# Minibinder mutations against sulfur relay protein TusC/DsrF

The target is sulfur relay protein TusC/DsrF from Halotalea alkalilenta.

Target sequence: MPDTPVSLLIVVRHAPHGTSWLREALDLALVGATFGCEVALHFCDEGVMALVEGQGAGALGQKGTAPTLDVLALYDIERLYVDEASLSERGLDTEALAHEVEFAELAELVREYDRVFTF

Starting binder sequence: SSEEEEEEERARAVQERFIRKLAERLGKDEEELREEFNSPGFPKIFPGFSFNEDPILELLEIIFQ

Co-folded model of the target and the binder:
Amino acid sequence: MPDTPVSLLIVVRHAPHGTSWLREALDLALVGATFGCEVALHFCDEGVMALVEGQGAGALGQKGTAPTLDVLALYDIERLYVDEASLSERGLDTEALAHEVEFAELAELVREYDRVFTF
Amino acid sequence: SSEEEEEEERARAVQERFIRKLAERLGKDEEELREEFNSPGFPKIFPGFSFNEDPILELLEIIFQ
């Protein structure tokens, strides 16, 4: 394992419902953390909806099995960023969010990471 | 339980598939890569319910280069 971790930025653009995009993003994040990467996520466009609804599904979340963003903390992934414009365009602010996040411009953020994946 | 044994068997099959595909992408010997993945203390991949393995393989290529 390298002594200098690879930094990984995962951009979530798609809404969590009806597709596998969010699950694919979370799977990649967990693998990255398992191998010692510094992992962060950025939510923009329809992806911000992942921050609002939580991802539990079915009766009290049992049936869904899809990972919720809460799983990220189990892997020590704490850097969650959100595009402010994407929230304001949807009439949302950080108080509407179920998760603690920081505002960041994606264009600025991508310069700080070794690898960027978009979902 | 037998369900746990079946889950573990599926996880091993998934890991073997990743090893083969990763070896092909890196141009490395599959057996050498398998020995590394199975070595003590090496992180294990538990991709469970991933529907798209390609981003994971791309990341592993970066890590193992």

All structures and effects described here are computed, and none is confirmed by experiment.

## The central loop and second helix

The first mutant, N52F, replaces a binder loop asparagine that rests against target E24. The predicted outcome is a large loss of affinity, with no reliable placement of the binder. A bulky aromatic ring probably suits this acidic neighbour less well than a small amide does.

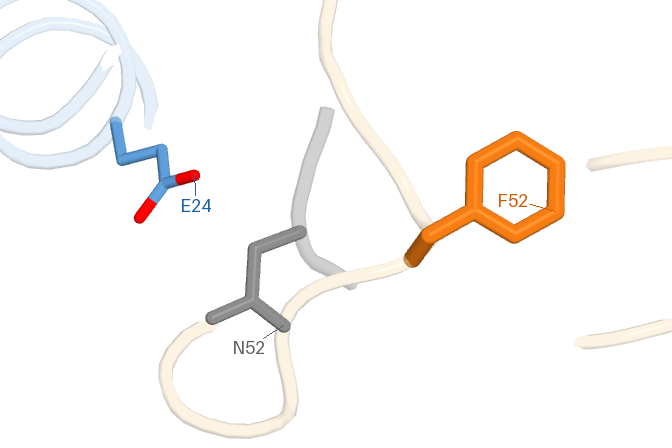
N52F beside target E24, with the old side chain gray, the new one orange and target residues blue. These views use one predicted model apiece and draw its polar contacts as dashes; the text follows the consensus of the predictions, so the two can differ.

P40V changes a second-helix proline that has no stable target contact. Modelled binding rises sharply, and this mutant becomes the parent sequence. The binder shifts, setting V40 against target T34 and F35 and bringing binder F37 onto F35 as well. Valine plausibly supplies nonpolar packing while relieving proline's constraint on the helix.

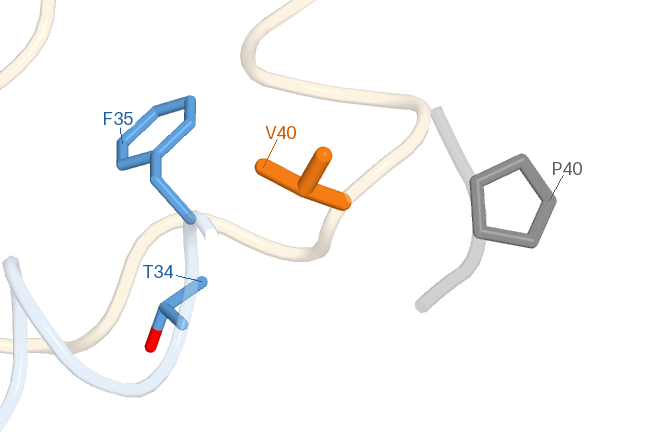
P40V with target T34 and F35, the old binder superposed on the new pose.

The next mutant combines E7P, R10K, F37L and P47E. Binder F37 lies against target F35, E7 and P47 graze target T65 and R23 respectively, and R10 has no lasting partner. Computed affinity shows no real departure from the parent sequence, which is retained. L37 only brushes target F35, while E47 makes a backbone hydrogen bond to target R23, so small gains and losses may cancel.

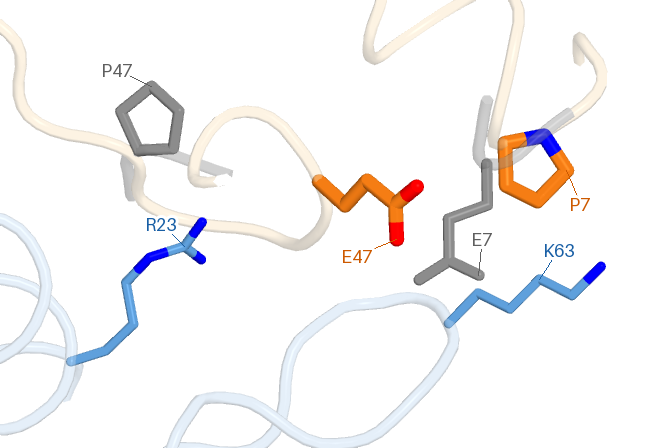
P47E and E7P with target R23 and K63, the old binder superposed on the new pose.

## The third helix and adjoining loop

F64I replaces a third-helix ring that contacts target F35. The predicted outcome is a loss of affinity. I64 scarcely reaches F35, suggesting that the shorter, branched side chain cannot replace the contact between two aromatic rings.

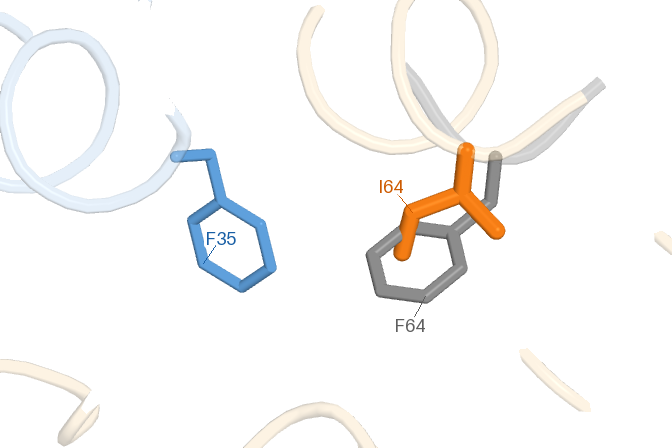
F64I beside target F35.

F46H, P47S, L60A and I63A come together. Binder F46 touches target T65 and makes a backbone hydrogen bond to target R23, which P47 grazes. L60 and I63 cover target F35, with I63 also reaching target C37. Expected binding drops steeply, and no dependable pose emerges. The two alanines may remove too much hydrophobic surface, although the loop mutations could also contribute.

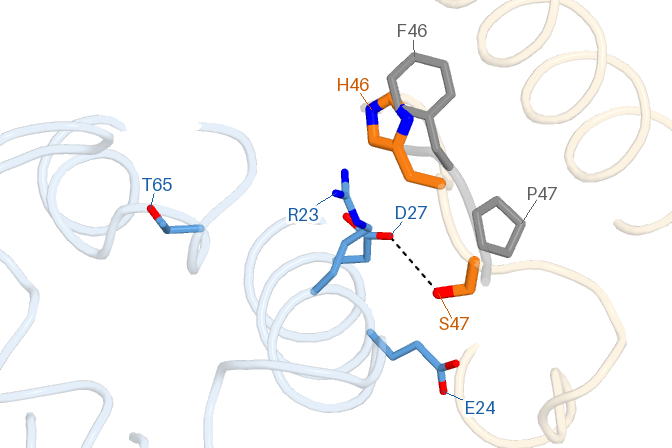
F46H and P47S with target R23, E24, D27 and T65.

Among the sites of A23S, S50D, F51L and I56V, only binder I56 steadily engages the target, at D27, L28 and V31. Predicted affinity improves over the parent sequence, and all four mutations are carried forward. In a shifted pose, L51 meets target D27, V56 keeps target V31, D50 grazes target R23, and binder N52 hydrogen-bonds to target E24. Better seating of the loop may explain the gain, but no single mutation can be credited.

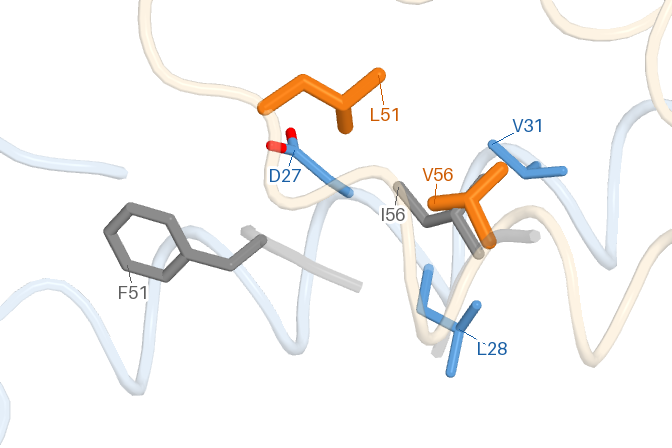
I56V and F51L with target D27, L28 and V31.

L59F enlarges a third-helix leucine nestled among target L8, L28 and F117. A large loss of affinity is predicted. F59 keeps those partners and adds target G32 and C37, but binder P55 loses target F117 and binder I45 loses target T34. The ring may be too large for the site, disturbing neighbouring packing even as it touches more of the target.

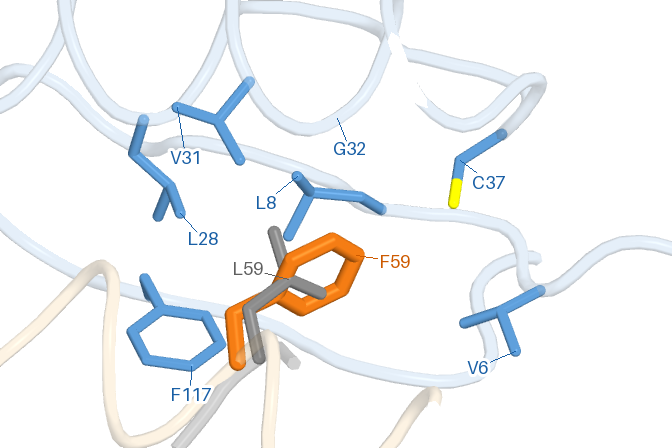
L59F among target L8, L28, G32, C37 and F117.

S2P and Q15M alter first-helix positions without stable target contacts, while the accompanying P55I replaces a third-helix proline against target F117 and F119. Modelled binding rises, and all three mutations enter the parent sequence. I55 retains both rings and adds target L28, while binder F46 and F49 gain target L30 and D27 respectively. Fuller hydrophobic packing at position 55 is the likeliest cause, though P55I is not tested alone.

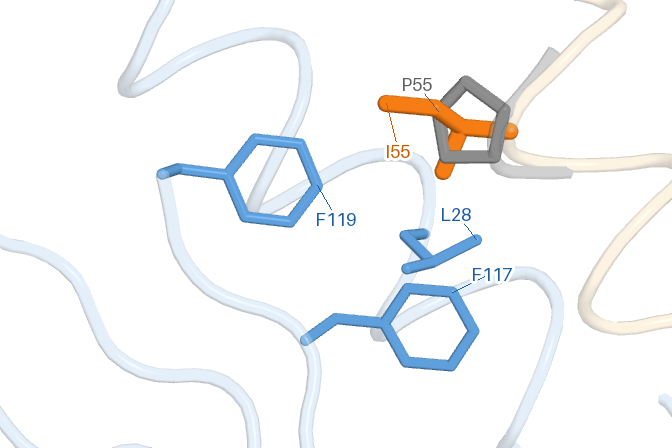
P55I with target L28, F117 and F119.

## The loop's side chains and their helical neighbours

The next mutant carries F46L, E58D, F64H and Q65M. Binder F46 spans target L30, V31 and T34, E58 and F64 meet target F117 and F35 respectively, and Q65 grazes target R115. Computed affinity declines from that of the parent sequence. H64 still contacts target F35, but L46, D58 and M65 have no steady partners. The shorter side chains at 46 and 58 probably lack the necessary reach.

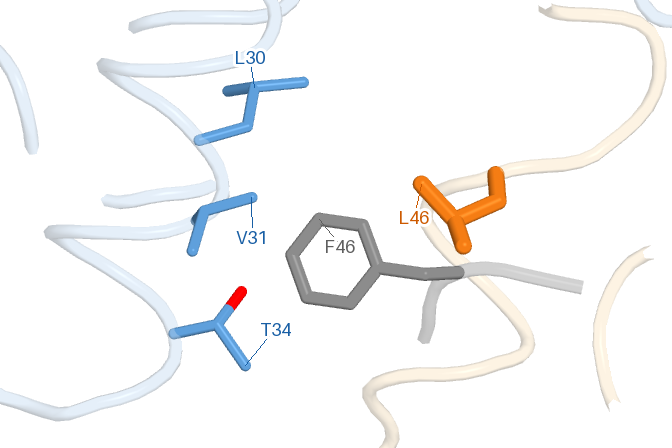
F46L with target L30, V31 and T34.

I45F, D50Y, V56S and L60F are tested together. Binder I45, V56 and L60 touch target Y75, V31 and F35 respectively, and D50 makes a backbone hydrogen bond to target R23. The predicted outcome is a large loss of affinity. The binder moves: F60 covers target V31 and F35, but Y50 disengages, and F45 and S56 make only glancing contacts. Three new rings and a polar serine in place of valine may together unseat the interface.

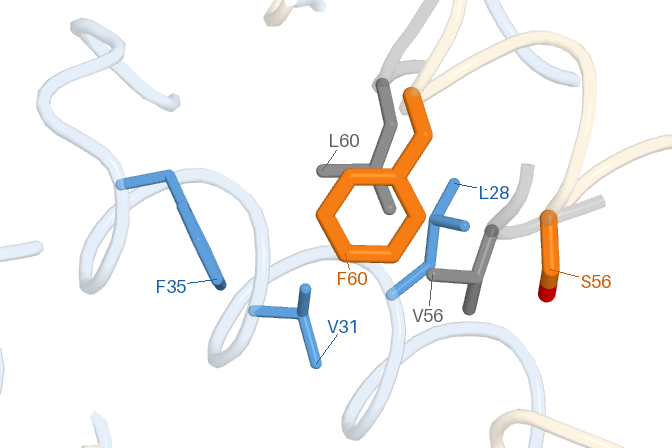
L60F and V56S with target L28, V31 and F35.

V40T, F49R and I62N replace three nonpolar side chains. Binder V40 contacts target T34 and F35, F49 contacts target D27 and L30, and I62 contacts target V6, R115 and F117. Given these mutations, expected binding drops sharply. No trustworthy pose remains to interpret, but burying polar or charged groups at these sites is plausibly costly.

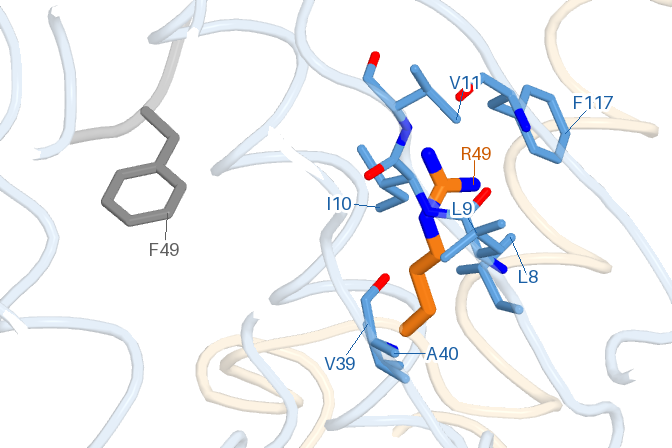
F49R superposed on the parent pose, with target residues including L8, I10, V39 and F117.

## The helical face against the target's strands and F35

I45N, I55S and I63V alter three isoleucines. Binder I45 touches target Y75, I55 touches target L28, F117 and F119, and I63 touches target F35 and C37. Predicted affinity falls far below that of the parent sequence. S55 loses target F119, and N45 and V63 only skim their former partners. Thinner hydrophobic packing is the likely explanation.

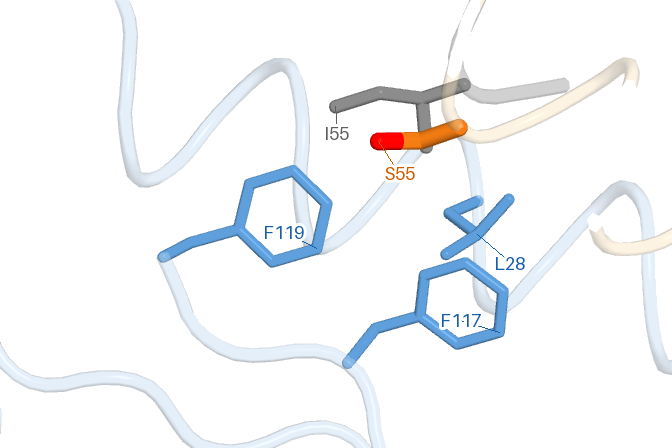
I55S with target L28, F117 and F119.

Another mutant joins E36I, D50W and L59R. Binder E36 grazes target M1, D50 has its backbone hydrogen bond to target R23, and L59 sits among target L8, L28 and F117. The prediction is a large loss of affinity, without a credible bound arrangement. Arginine's charge in the nonpolar site is a likely cause, though the other mutations may share responsibility.

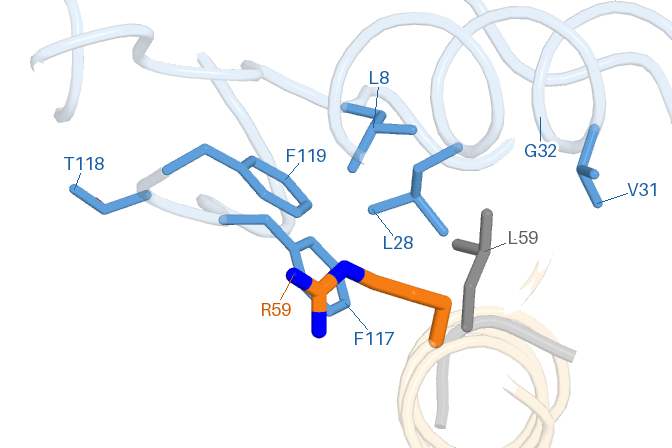
L59R superposed on the parent pose, with target L8, L28, V31 and F117.

I55G removes the side chain that bridges target L28, F117 and F119. Modelled binding drops steeply, and the binder's placement becomes uncertain. This lone mutation shows that position 55 matters, probably because glycine both forfeits packing and loosens the helix.

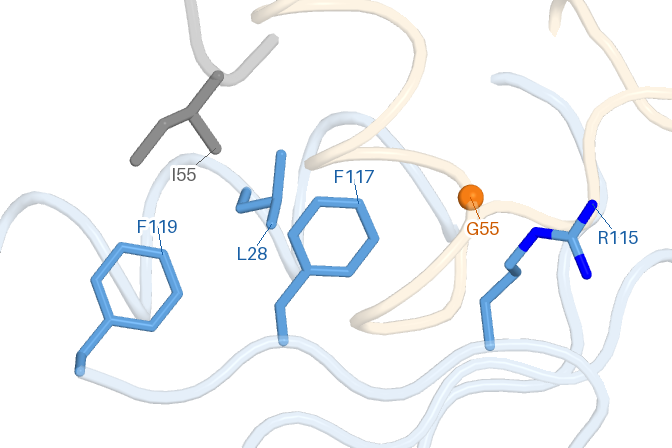
I55G superposed on the parent pose, with target L28, R115, F117 and F119.

I45N, N52Q, I62V and I63V follow. Binder I45 meets target Y75, N52 hydrogen-bonds to target E24, I62 lies against target V6, R115 and F117, and I63 against target F35 and C37. Computed affinity declines relative to the parent sequence. Q52 loses target E24, V62 loses target F117, and N45 and V63 keep only marginal contacts. Side-chain length appears to matter even where the chemistry is conserved, although these effects are not separated.

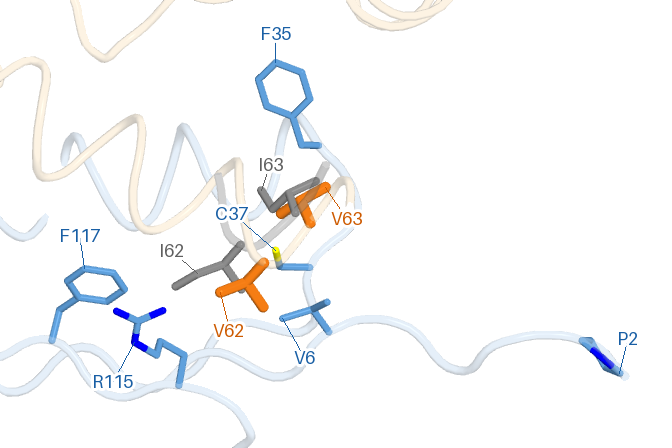
I63V and I62V with target V6, F35, C37, R115 and F117.

I55L, L59F and L60M exchange one set of hydrophobic residues for another. Binder I55 and L59 share target L28 and F117, and L60 rests on target F35. The predicted outcome is a large loss of affinity, with no well-defined pose. L59F was strongly unfavorable alone in an earlier parent and may suffice to explain this, leaving the other two effects unresolved.

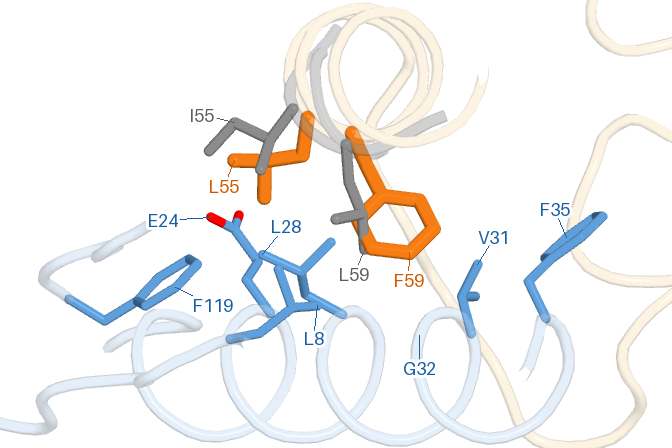
L59F and I55L with target L8, L28, V31, F35 and F119.

L60W enlarges the leucine that leans on target F35. Expected binding drops sharply, and the binder cannot be placed reliably. Tryptophan is probably too bulky here. Mutants with alanine, phenylalanine or methionine at this position also fare poorly, consistent with a preference for leucine's shape, but each carries other mutations.

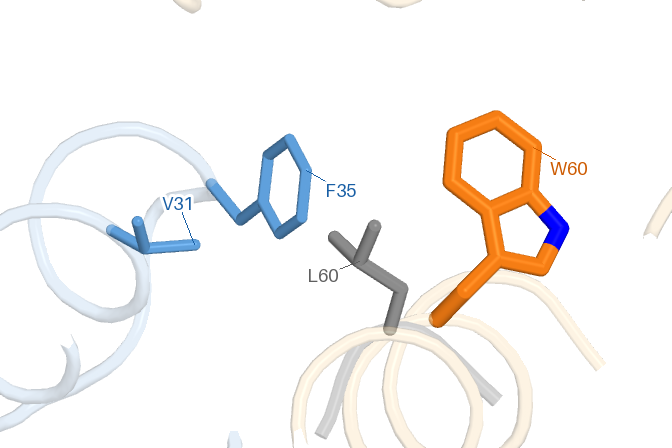
L60W with target V31 and F35.

## The whole interface

The best design carries S2P, Q15M, A23S, P40V, S50D, F51L, P55I and I56V, and is predicted to bind far better than the starting sequence, with a confidently modelled interface.

Final binder sequence: SPEEEEEEERARAVMERFIRKLSERLGKDEEELREEFNSVGFPKIFPGFDLNEDIVLELLEIIFQ

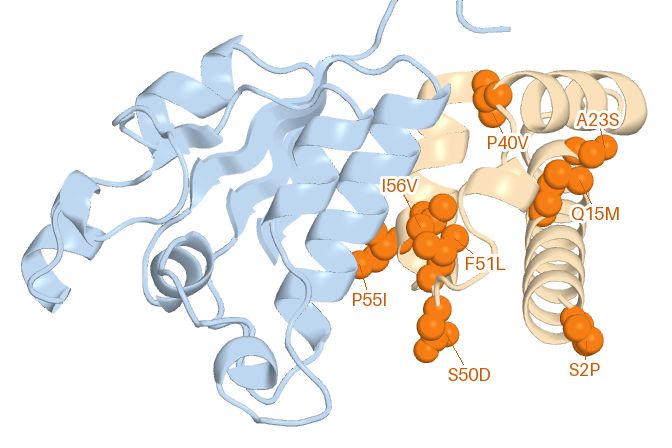
The final complex, with the target pale blue, the binder pale orange and side chains that differ from the start as orange spheres.

The predictions favor a closely fitted aliphatic face on the binder's third helix. I55 and L59 cover the patch formed by target L8, L28, F117 and F119, V56 meets target V31, and I62 reaches target V6, R115 and F117. Binder F37, V40, F42, L60, I63 and F64 surround target F35, and single mutations support valine over proline at 40 and phenylalanine over isoleucine at 64.

In the binder loop, the favored pattern is isoleucine at 45 against target Y75, aromatic rings at 46 and 49 near target L30, leucine at 51 beside target D27, and hydrogen bonds from D50 (through the backbone) to target R23 and from N52 to target E24. Most of these loop preferences rest on combined mutations. The predictions argue against phenylalanine at binder positions 52 and 59, tryptophan at 60 and glycine at 55, and more tentatively against shortening the final design's hydrophobic contact residues or making them polar.